Side-chain substitutions in a minibinder against 6-carboxy-5,6,7,8-tetrahydropterin synthase

The target is the enzyme 6-carboxy-5,6,7,8-tetrahydropterin synthase, with the sequence: MPIAHLSRRYHFSASHRLHADTLSAAQNQATFGKCNNPYGHGHNYTVEVCFSGPVDPATGMVTNLADLDAFAHAHLLAPFDQTNLNTLALFADLVPSTENLSIELHKIFLTYPHARLERIHIEETPNNSFDYAGPAHLPKL

The site comprises a β-strand near its amino terminus and a neighbouring loop. The starting design, a 63-residue minibinder, is: MVVFTLEFYDLDMNLLHEMDYINEEGNFGAAIKFIIRIARENGYPNAFVISDETDVEVWIEVN

In silico complex, binder last:
């Protein structure tokens, strides 16, 4: 039975500041650099979600794309788009770095009921991205 | 009309063949069924489907 790995990209914009209250000002600057700017800054995020499973021979799909898009609109786009990530409850005790955002979005998309989540990829800029696969990792591509 | 790029790979992920698939309705599932059939007929173990009109890509282990 064919196994497919479906990747779908979503786009949203948000601002953030990378700062930990448990670190000194010097430690924050050394750790986060220009991302520690107290005024924050904005990014256009691309979130790639990768799901896997058997190809349905009737439809040719791993999952219904409309169902996935509805899930992503409700759980990613609506809560995150045009927000300050630092104000979200999700980041009350968590620095909203690309790495932490990837892990938290992975937790969210694990609850999608119609296919198996393999990984989350987030691109903050062309030169700043992060992949998170949880305890499972993808087959070789 | 949507043009899907279909790519076929060996087990080491070397590109073996590439072709286009055109679907008037942009049905991604039809493209996937088509690439699986061609891959099986030619003994290609891996396949990749993308469209320039979507933010969707699909990798297939044909088996």
């Amino acid at each position: 039975m064919p196994i497919a790995h479906l990747s779908r990209r979503y786009h949203f914009s948000a601002s953030h500041r990378l700062h930990a209250d448990t670190l000194s000002a010097a430690q924050n600057q050394a750790t986060f650099g220009k991302c520690n700017n107290p005024y924050g800054h904005g990014h256009n995020y691309t979130v790639e979600v990768c799901f896997s499973g058997p190809v349905d021979p009737a439809t040719g799909m791993v999952t219904n794309l409309a169902d996935l898009d509805a899930f992503a609109h409700a759980h990613l786009l609506a809560p995150f788009d045009q927000t300050n990530l630092n104000t979200l409850a999700l980041f009350a005790d968590l620095v909203p770095s690309t790495e932490n955002l990837s892990i938290e979005l992975h937790k969210i998309f694990l609850t999608y009921p119609h296919a198996r989540l393999e990984r989350i990829h987030i691109e903050e800029t062309p030169n700043n991205s992060f992949d998170y696969a949880g305890p499972a990792h993808l087959p070789k591509l | 009309m949507v043009v899907f790029t279909l790519e076929f790979y060996d087990l080491d992920m070397n590109l073996l063949h590439e072709m286009d698939y055109i679907n008037e309705e942009g049905n991604f599932g039809a493209a996937i069924k088509f690439i699986i059939r061609i891959a099986r007929e030619n003994g290609y173990p891996n396949a990749f489907v993308i469209s320039d009109e979507t933010d969707v890509e699909v990798w297939i282990e044909v088996n």

Binder strand 4 pairs with the target strand from I3 to R9, while binder helix 1 rests against the target loop from V55 to M61. All structures and outcomes here are computational predictions, not laboratory measurements. Each candidate is made from and compared with the current lead, initially the starting design.

Candidate 1 combines G29Y, at a helix glycine that grazes target T59, G60 and M61, with W59L, at a strand tryptophan lying against target H5. Predicted affinity decreases. Y29 reaches target G60, M61 and L65, but binder I32 loses contact with target V55 and M61, and L59 keeps only its backbone pairing. The lost packing may outweigh what the tyrosine adds.

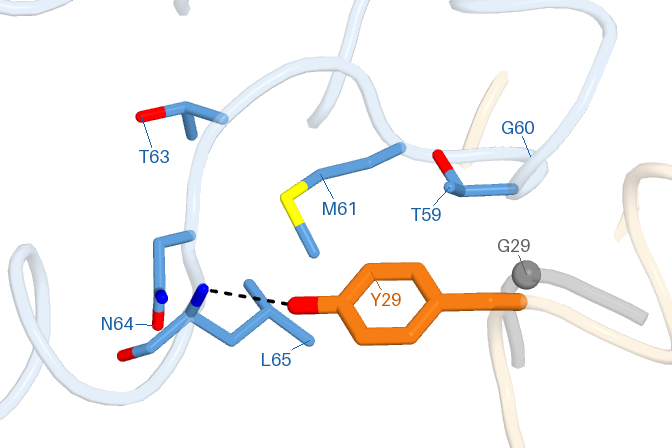
G29Y, with the old side chain in gray, the new in orange, and target residues including G60, M61 and L65 in blue. Each close-up shows one of several predicted models, with close polar atoms joined by dashes; only those that persist from model to model count as bonds in the text.

Candidate 2 carries F34Y in the helix and T54M in the loop before strand 4, where neither original residue touches the target steadily. Predicted affinity increases, and this becomes the current lead. M54 forms a backbone hydrogen bond to target R8, and binder D52 gains a salt bridge with target R9, although binder R40 loosens from target P2. A better-placed loop is a plausible cause, but neither substitution is tested alone.

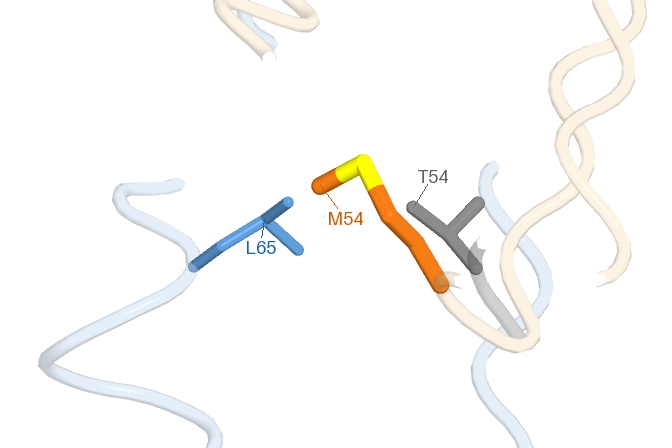
T54M beside target L65.

Candidate 3 makes D55I and W59F. D55 binds target R9 through backbone and charge and hydrogen-bonds to target H11, while W59 lies against target H5. Predicted affinity is essentially unchanged, so the lead stays. The binder shifts, with E53, I55 and F59 now pairing with target R9, S7 and I3, respectively. This new strand register may compensate for the lost salt bridges.

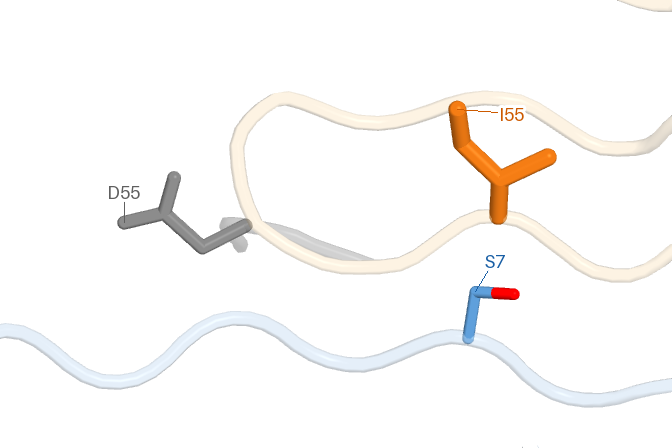
D55I near target S7, with the old binder laid onto the new pose.

In candidate 4, G29A adds a methyl group beside the target loop, and E61L replaces a glutamate that pairs with the backbone of target I3 and hydrogen-bonds to target H5. Predicted affinity decreases sharply, and no reliable binding arrangement emerges. Crowding at the helix or loss of a polar strand end could be responsible.

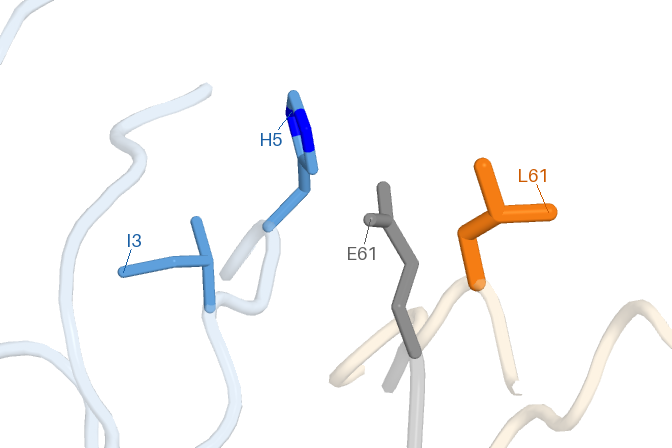
E61L with target I3 and H5.

Candidate 5 introduces V56M, where valine contacts target R8, and E61M, opposite target I3 and H5. There is a large decrease in predicted affinity, and the binder cannot be placed with confidence. Valine favors an extended backbone, so its loss may weaken the pairing strand, though the missing glutamate could matter as much.

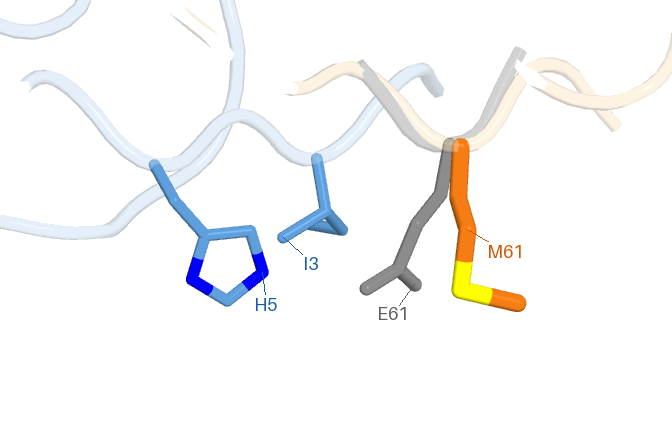
E61M near target I3 and H5, with the variant laid onto the earlier pose.

Candidate 6 has I32E and E57K. I32 sits against target V55, G60 and M61, and E57 forms a salt bridge with target R9 while lying near target E48. Predicted affinity decreases steeply. E32 touches only target G60, and K57 keeps its backbone pairing with target S7 but has no salt bridge. A charge on the nonpolar patch and a lysine near arginine probably cost more than relief from the nearby acid returns.

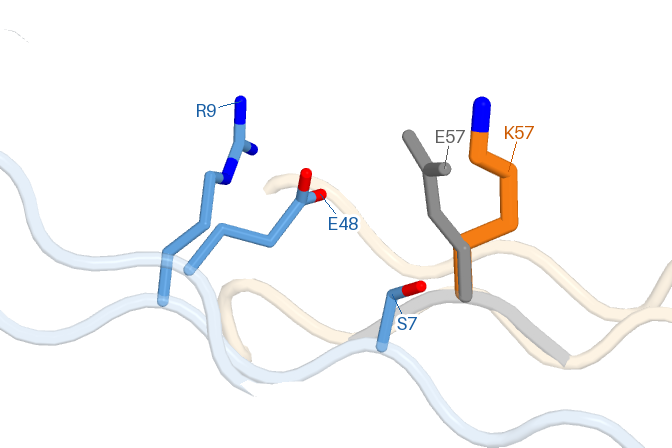
E57K among target S7, R9 and E48.

Candidate 7 changes E61, the partner of target I3 and H5, and V62, which brushes target P2, through E61K and V62R. Predicted affinity decreases greatly, leaving the binding geometry uncertain. The added positive charge may suit this target strand poorly, given its arginines and histidines.

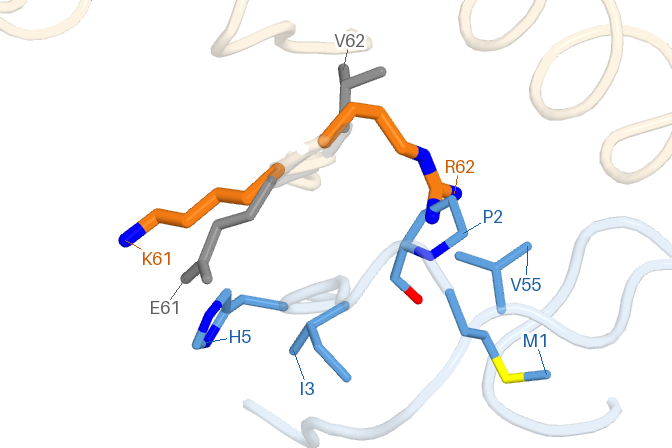
E61K and V62R near target P2, I3 and H5, superimposed on the earlier pose.

Candidate 8 pairs I32H, facing target V55, G60 and M61, with D52E, which lengthens an acid bridged to target R9. The result is a marked decrease in predicted affinity, without a dependable model of the complex. Since the acid keeps its charge, a polar ring fitting badly against the target loop is one explanation, but the acid's reach may also count.

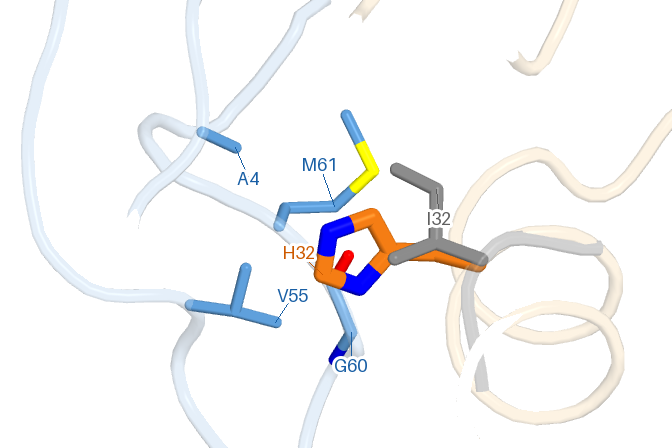
I32H near target V55, G60 and M61, superimposed on the earlier pose.

Candidate 9 enlarges strand residues with D55E, opposite target R9 and H11, and V58F, opposite target L6. Predicted affinity decreases substantially. E55 retains its main partners and F58 spreads over target L6, M61 and V62, but binder I32 loses target M61 and binder E57 loses its salt bridge. The extra bulk appears to displace neighbouring interactions.

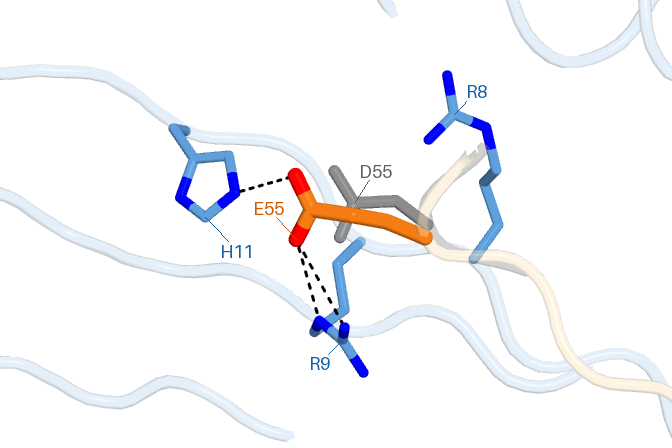
D55E with target R8, R9 and H11.

Candidate 10 contains I36K, at a helix residue resting on target P2 and V55, and E57K, at an acid bridged to target R9. Predicted affinity decreases sharply, and no pose is trustworthy. Both candidates containing E57K fare badly, consistent with repulsion from target R9, although each also puts a charge in place of a hydrophobic contact.

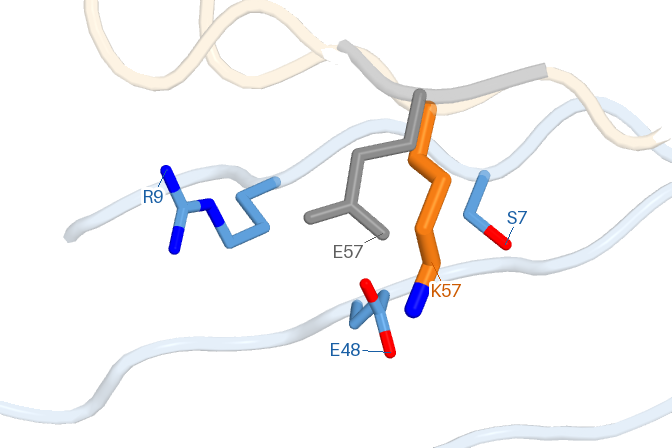
E57K beside target S7, R9 and E48.

Candidate 11 uses I32S to shorten the side chain facing target V55, G60 and M61, and E61F to place a ring opposite target I3 and H5. Predicted affinity decreases. S32 hydrogen-bonds to the backbone of target G60, and F61 keeps the strand pairing but not the bond to target H5. Binder E57 also loses its salt bridge, which may contribute to the decline.

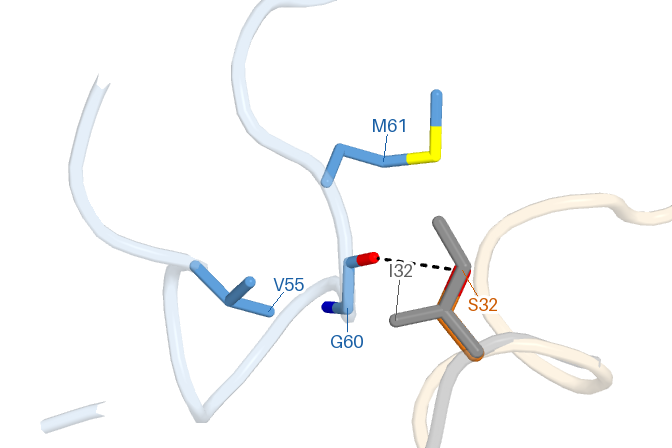
I32S with target V55, G60 and M61.

Candidate 12 consists of A30T, in marginal contact with target T59, and M54L, where the backbone bonds to target R8. A decrease in predicted affinity follows. Both contacts persist, and the only loss is between binder I32 and target V55, so the contacts offer little explanation.

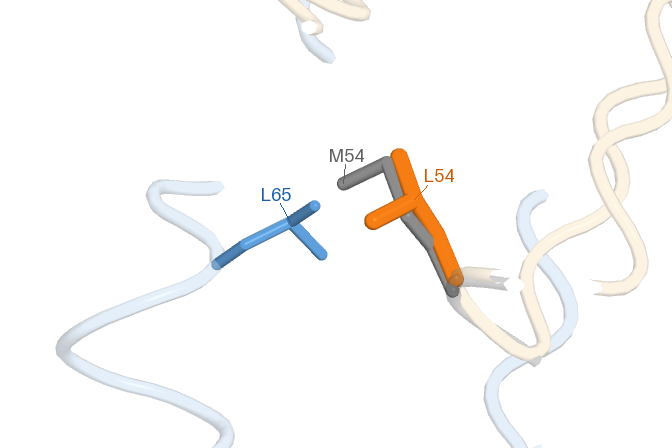
M54L beside target L65.

In candidate 13, I32Y alters the contact with target V55, G60 and M61, and R40L replaces an arginine that skims target P2. Predicted affinity decreases greatly, and the binder finds no convincing placement. Tyrosine, like histidine, may be too large for the space between the binder helix and the target loop.

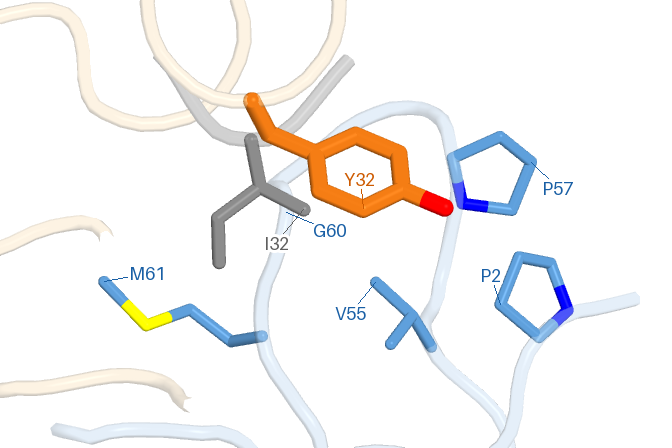
I32Y among target P2, V55, P57, G60 and M61.

Candidate 14 makes I36M, over target P2 and V55, and E61W, across from target I3 and H5. The decrease in predicted affinity is large, with no well-defined complex to inspect. Methionine may fit less snugly than the branched isoleucine, or the strand end may accommodate tryptophan poorly.

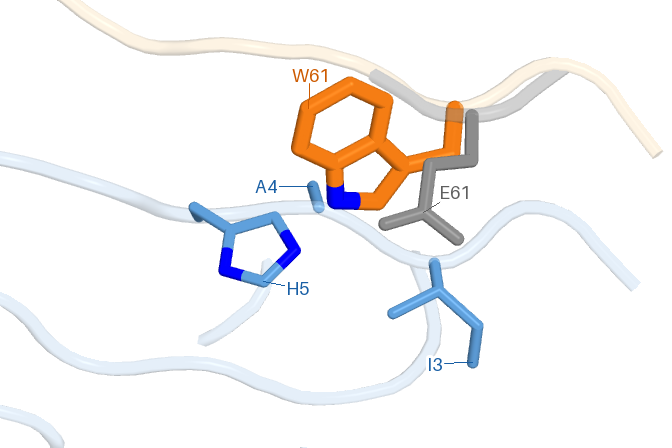
E61W near target I3, A4 and H5, superimposed on the earlier pose.

Candidate 15 carries I32K, at the isoleucine against the target loop, and R40S, at the fringe of target P2. Predicted affinity decreases steeply, and the pose is unresolved. A long, charged side chain probably suits the nonpolar surface of target V55 and M61 badly, although an effect of losing binder R40 cannot be excluded.

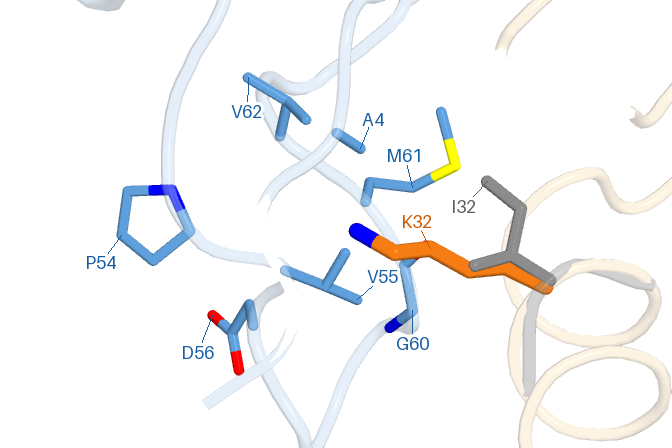
I32K near target V55, G60 and M61, superimposed on the earlier pose.

Candidate 16 changes adjacent residues with M54Y and D55P. M54 bonds through its backbone to target R8, and D55 engages target R9 and H11. Predicted affinity decreases. Y54 makes no lasting contact, while P55 preserves backbone pairing and leans on target R8. The salt bridges from binder positions 52 and 55 disappear, a likely cost when no shift in register compensates.

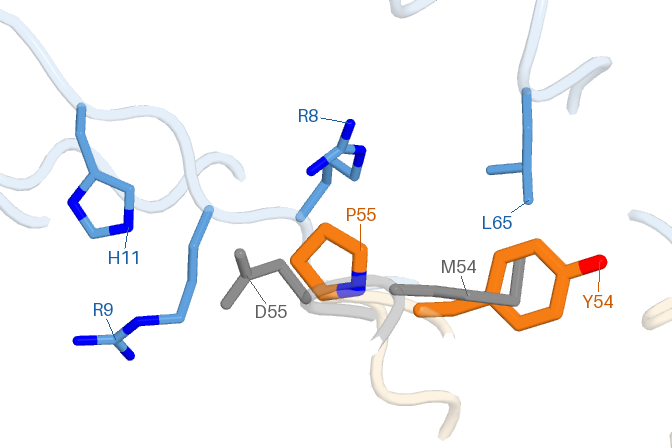
M54Y and D55P with target R8, R9, H11 and L65.

Candidate 17 joins I32S, at the contact with target V55, G60 and M61, to V58I, at the contact with target L6. Predicted affinity increases, making this the current lead. S32 again hydrogen-bonds to the backbone of target G60, I58 covers target A4 as well as L6, and binder I60 also reaches target A4. Binder E61 loses its bond to target H5, which is therefore dispensable here. The smaller helix residue and slightly larger strand residue may fit well together. Since candidate 11 shares I32S, the difference between them lies in gaining I58, keeping E61, or both.

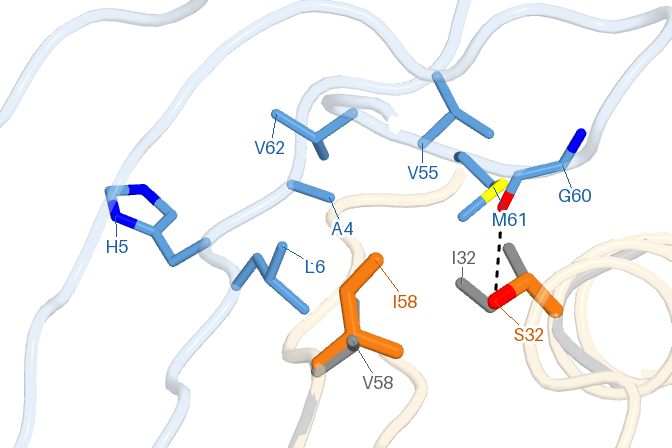
I32S and V58I with target residues including A4, L6, G60 and M61.

Candidate 18 introduces K33Y and D52S. K33 hydrogen-bonds to the backbone of target A58 and lies along target T59 and G60, and D52 is bridged to target R9. Predicted affinity decreases markedly. Y33 bonds to the backbone of target P57, T59 and G60, but S52 hardly reaches target R9, binder I36 loses target V55, and binder I58 loses target A4. The new hydrogen bonds apparently fail to repay the lost charge pairing and packing.

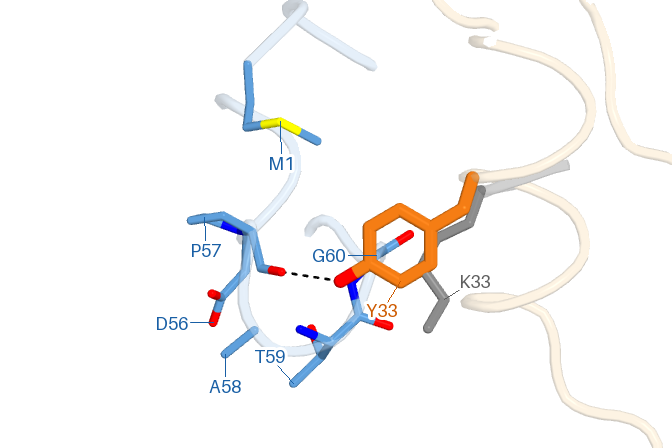
K33Y with target residues including P57, A58, T59 and G60.

Candidate 19 neutralizes acids that form salt bridges with target R9, through D52Q and D55Q. Predicted affinity decreases. Q52 makes only glancing contact, while Q55 keeps the backbone pairing and hydrogen-bonds to target R9 and H11. This suggests that negative charge here contributes something beyond hydrogen bonding.

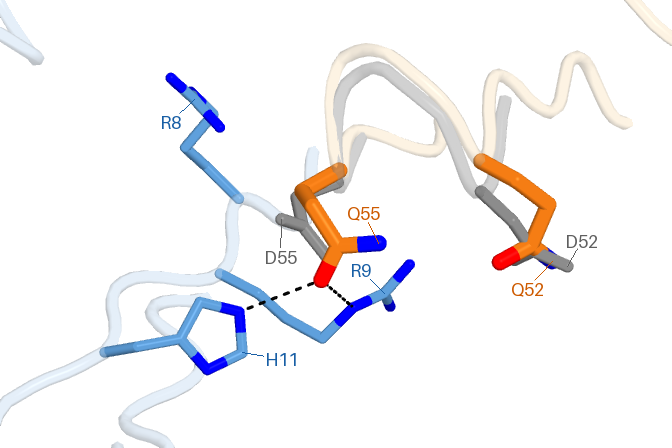
D52Q and D55Q with target R8, R9 and H11.

The best design overall is candidate 17, which carries F34Y, T54M, I32S and V58I. Its interface is modelled with confidence, and its predicted affinity is far higher than that of the starting design. Its sequence is: MVVFTLEFYDLDMNLLHEMDYINEEGNFGAASKYIIRIARENGYPNAFVISDEMDVEIWIEVN

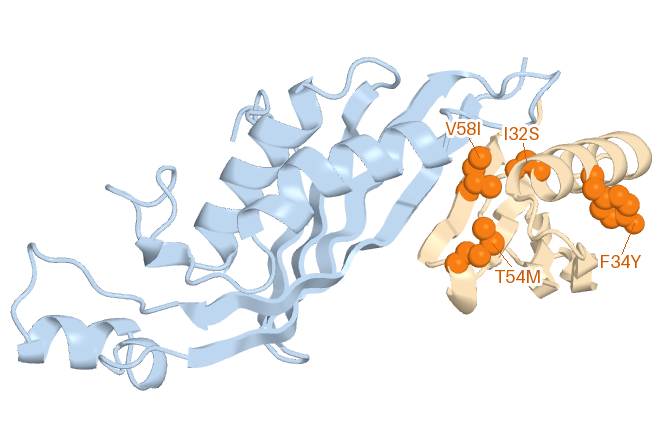
The final complex, with the target in pale blue, the binder in pale orange, and side chains that differ from the start as orange spheres.

The predictions favor a binder strand whose positions 55, 57, 59 and 61 pair with the backbone of target R9, S7, H5 and I3. Around target R9 they favor the binder acids D52, D55 and E57. Candidates that lengthen, neutralize or reverse these charges fare worse, except for one that shifts register and breaks even. Along the strand, the preferred binder has moderately sized, branched hydrophobic residues: V56 against target R8 and L65, I58 against target A4 and L6, and I60 against target A4. It also keeps M54, W59 and E61. Every candidate replacing E61 has lower predicted affinity, though the contacts do not fully explain why.

On the binder helix, the predictions favor hydrophobic F28 against target L6 and L65, I36 against target P2 and V55, and K33 along the target loop. Position 32 accepts isoleucine or, alongside I58, a small serine that bonds to target G60. They disfavor rings or charges at binder position 32, aromatic bulk at 29, 33 and 58, and lysine at 36, 57 and 61. Because the substitutions come in pairs, each of these single-position preferences remains an inference.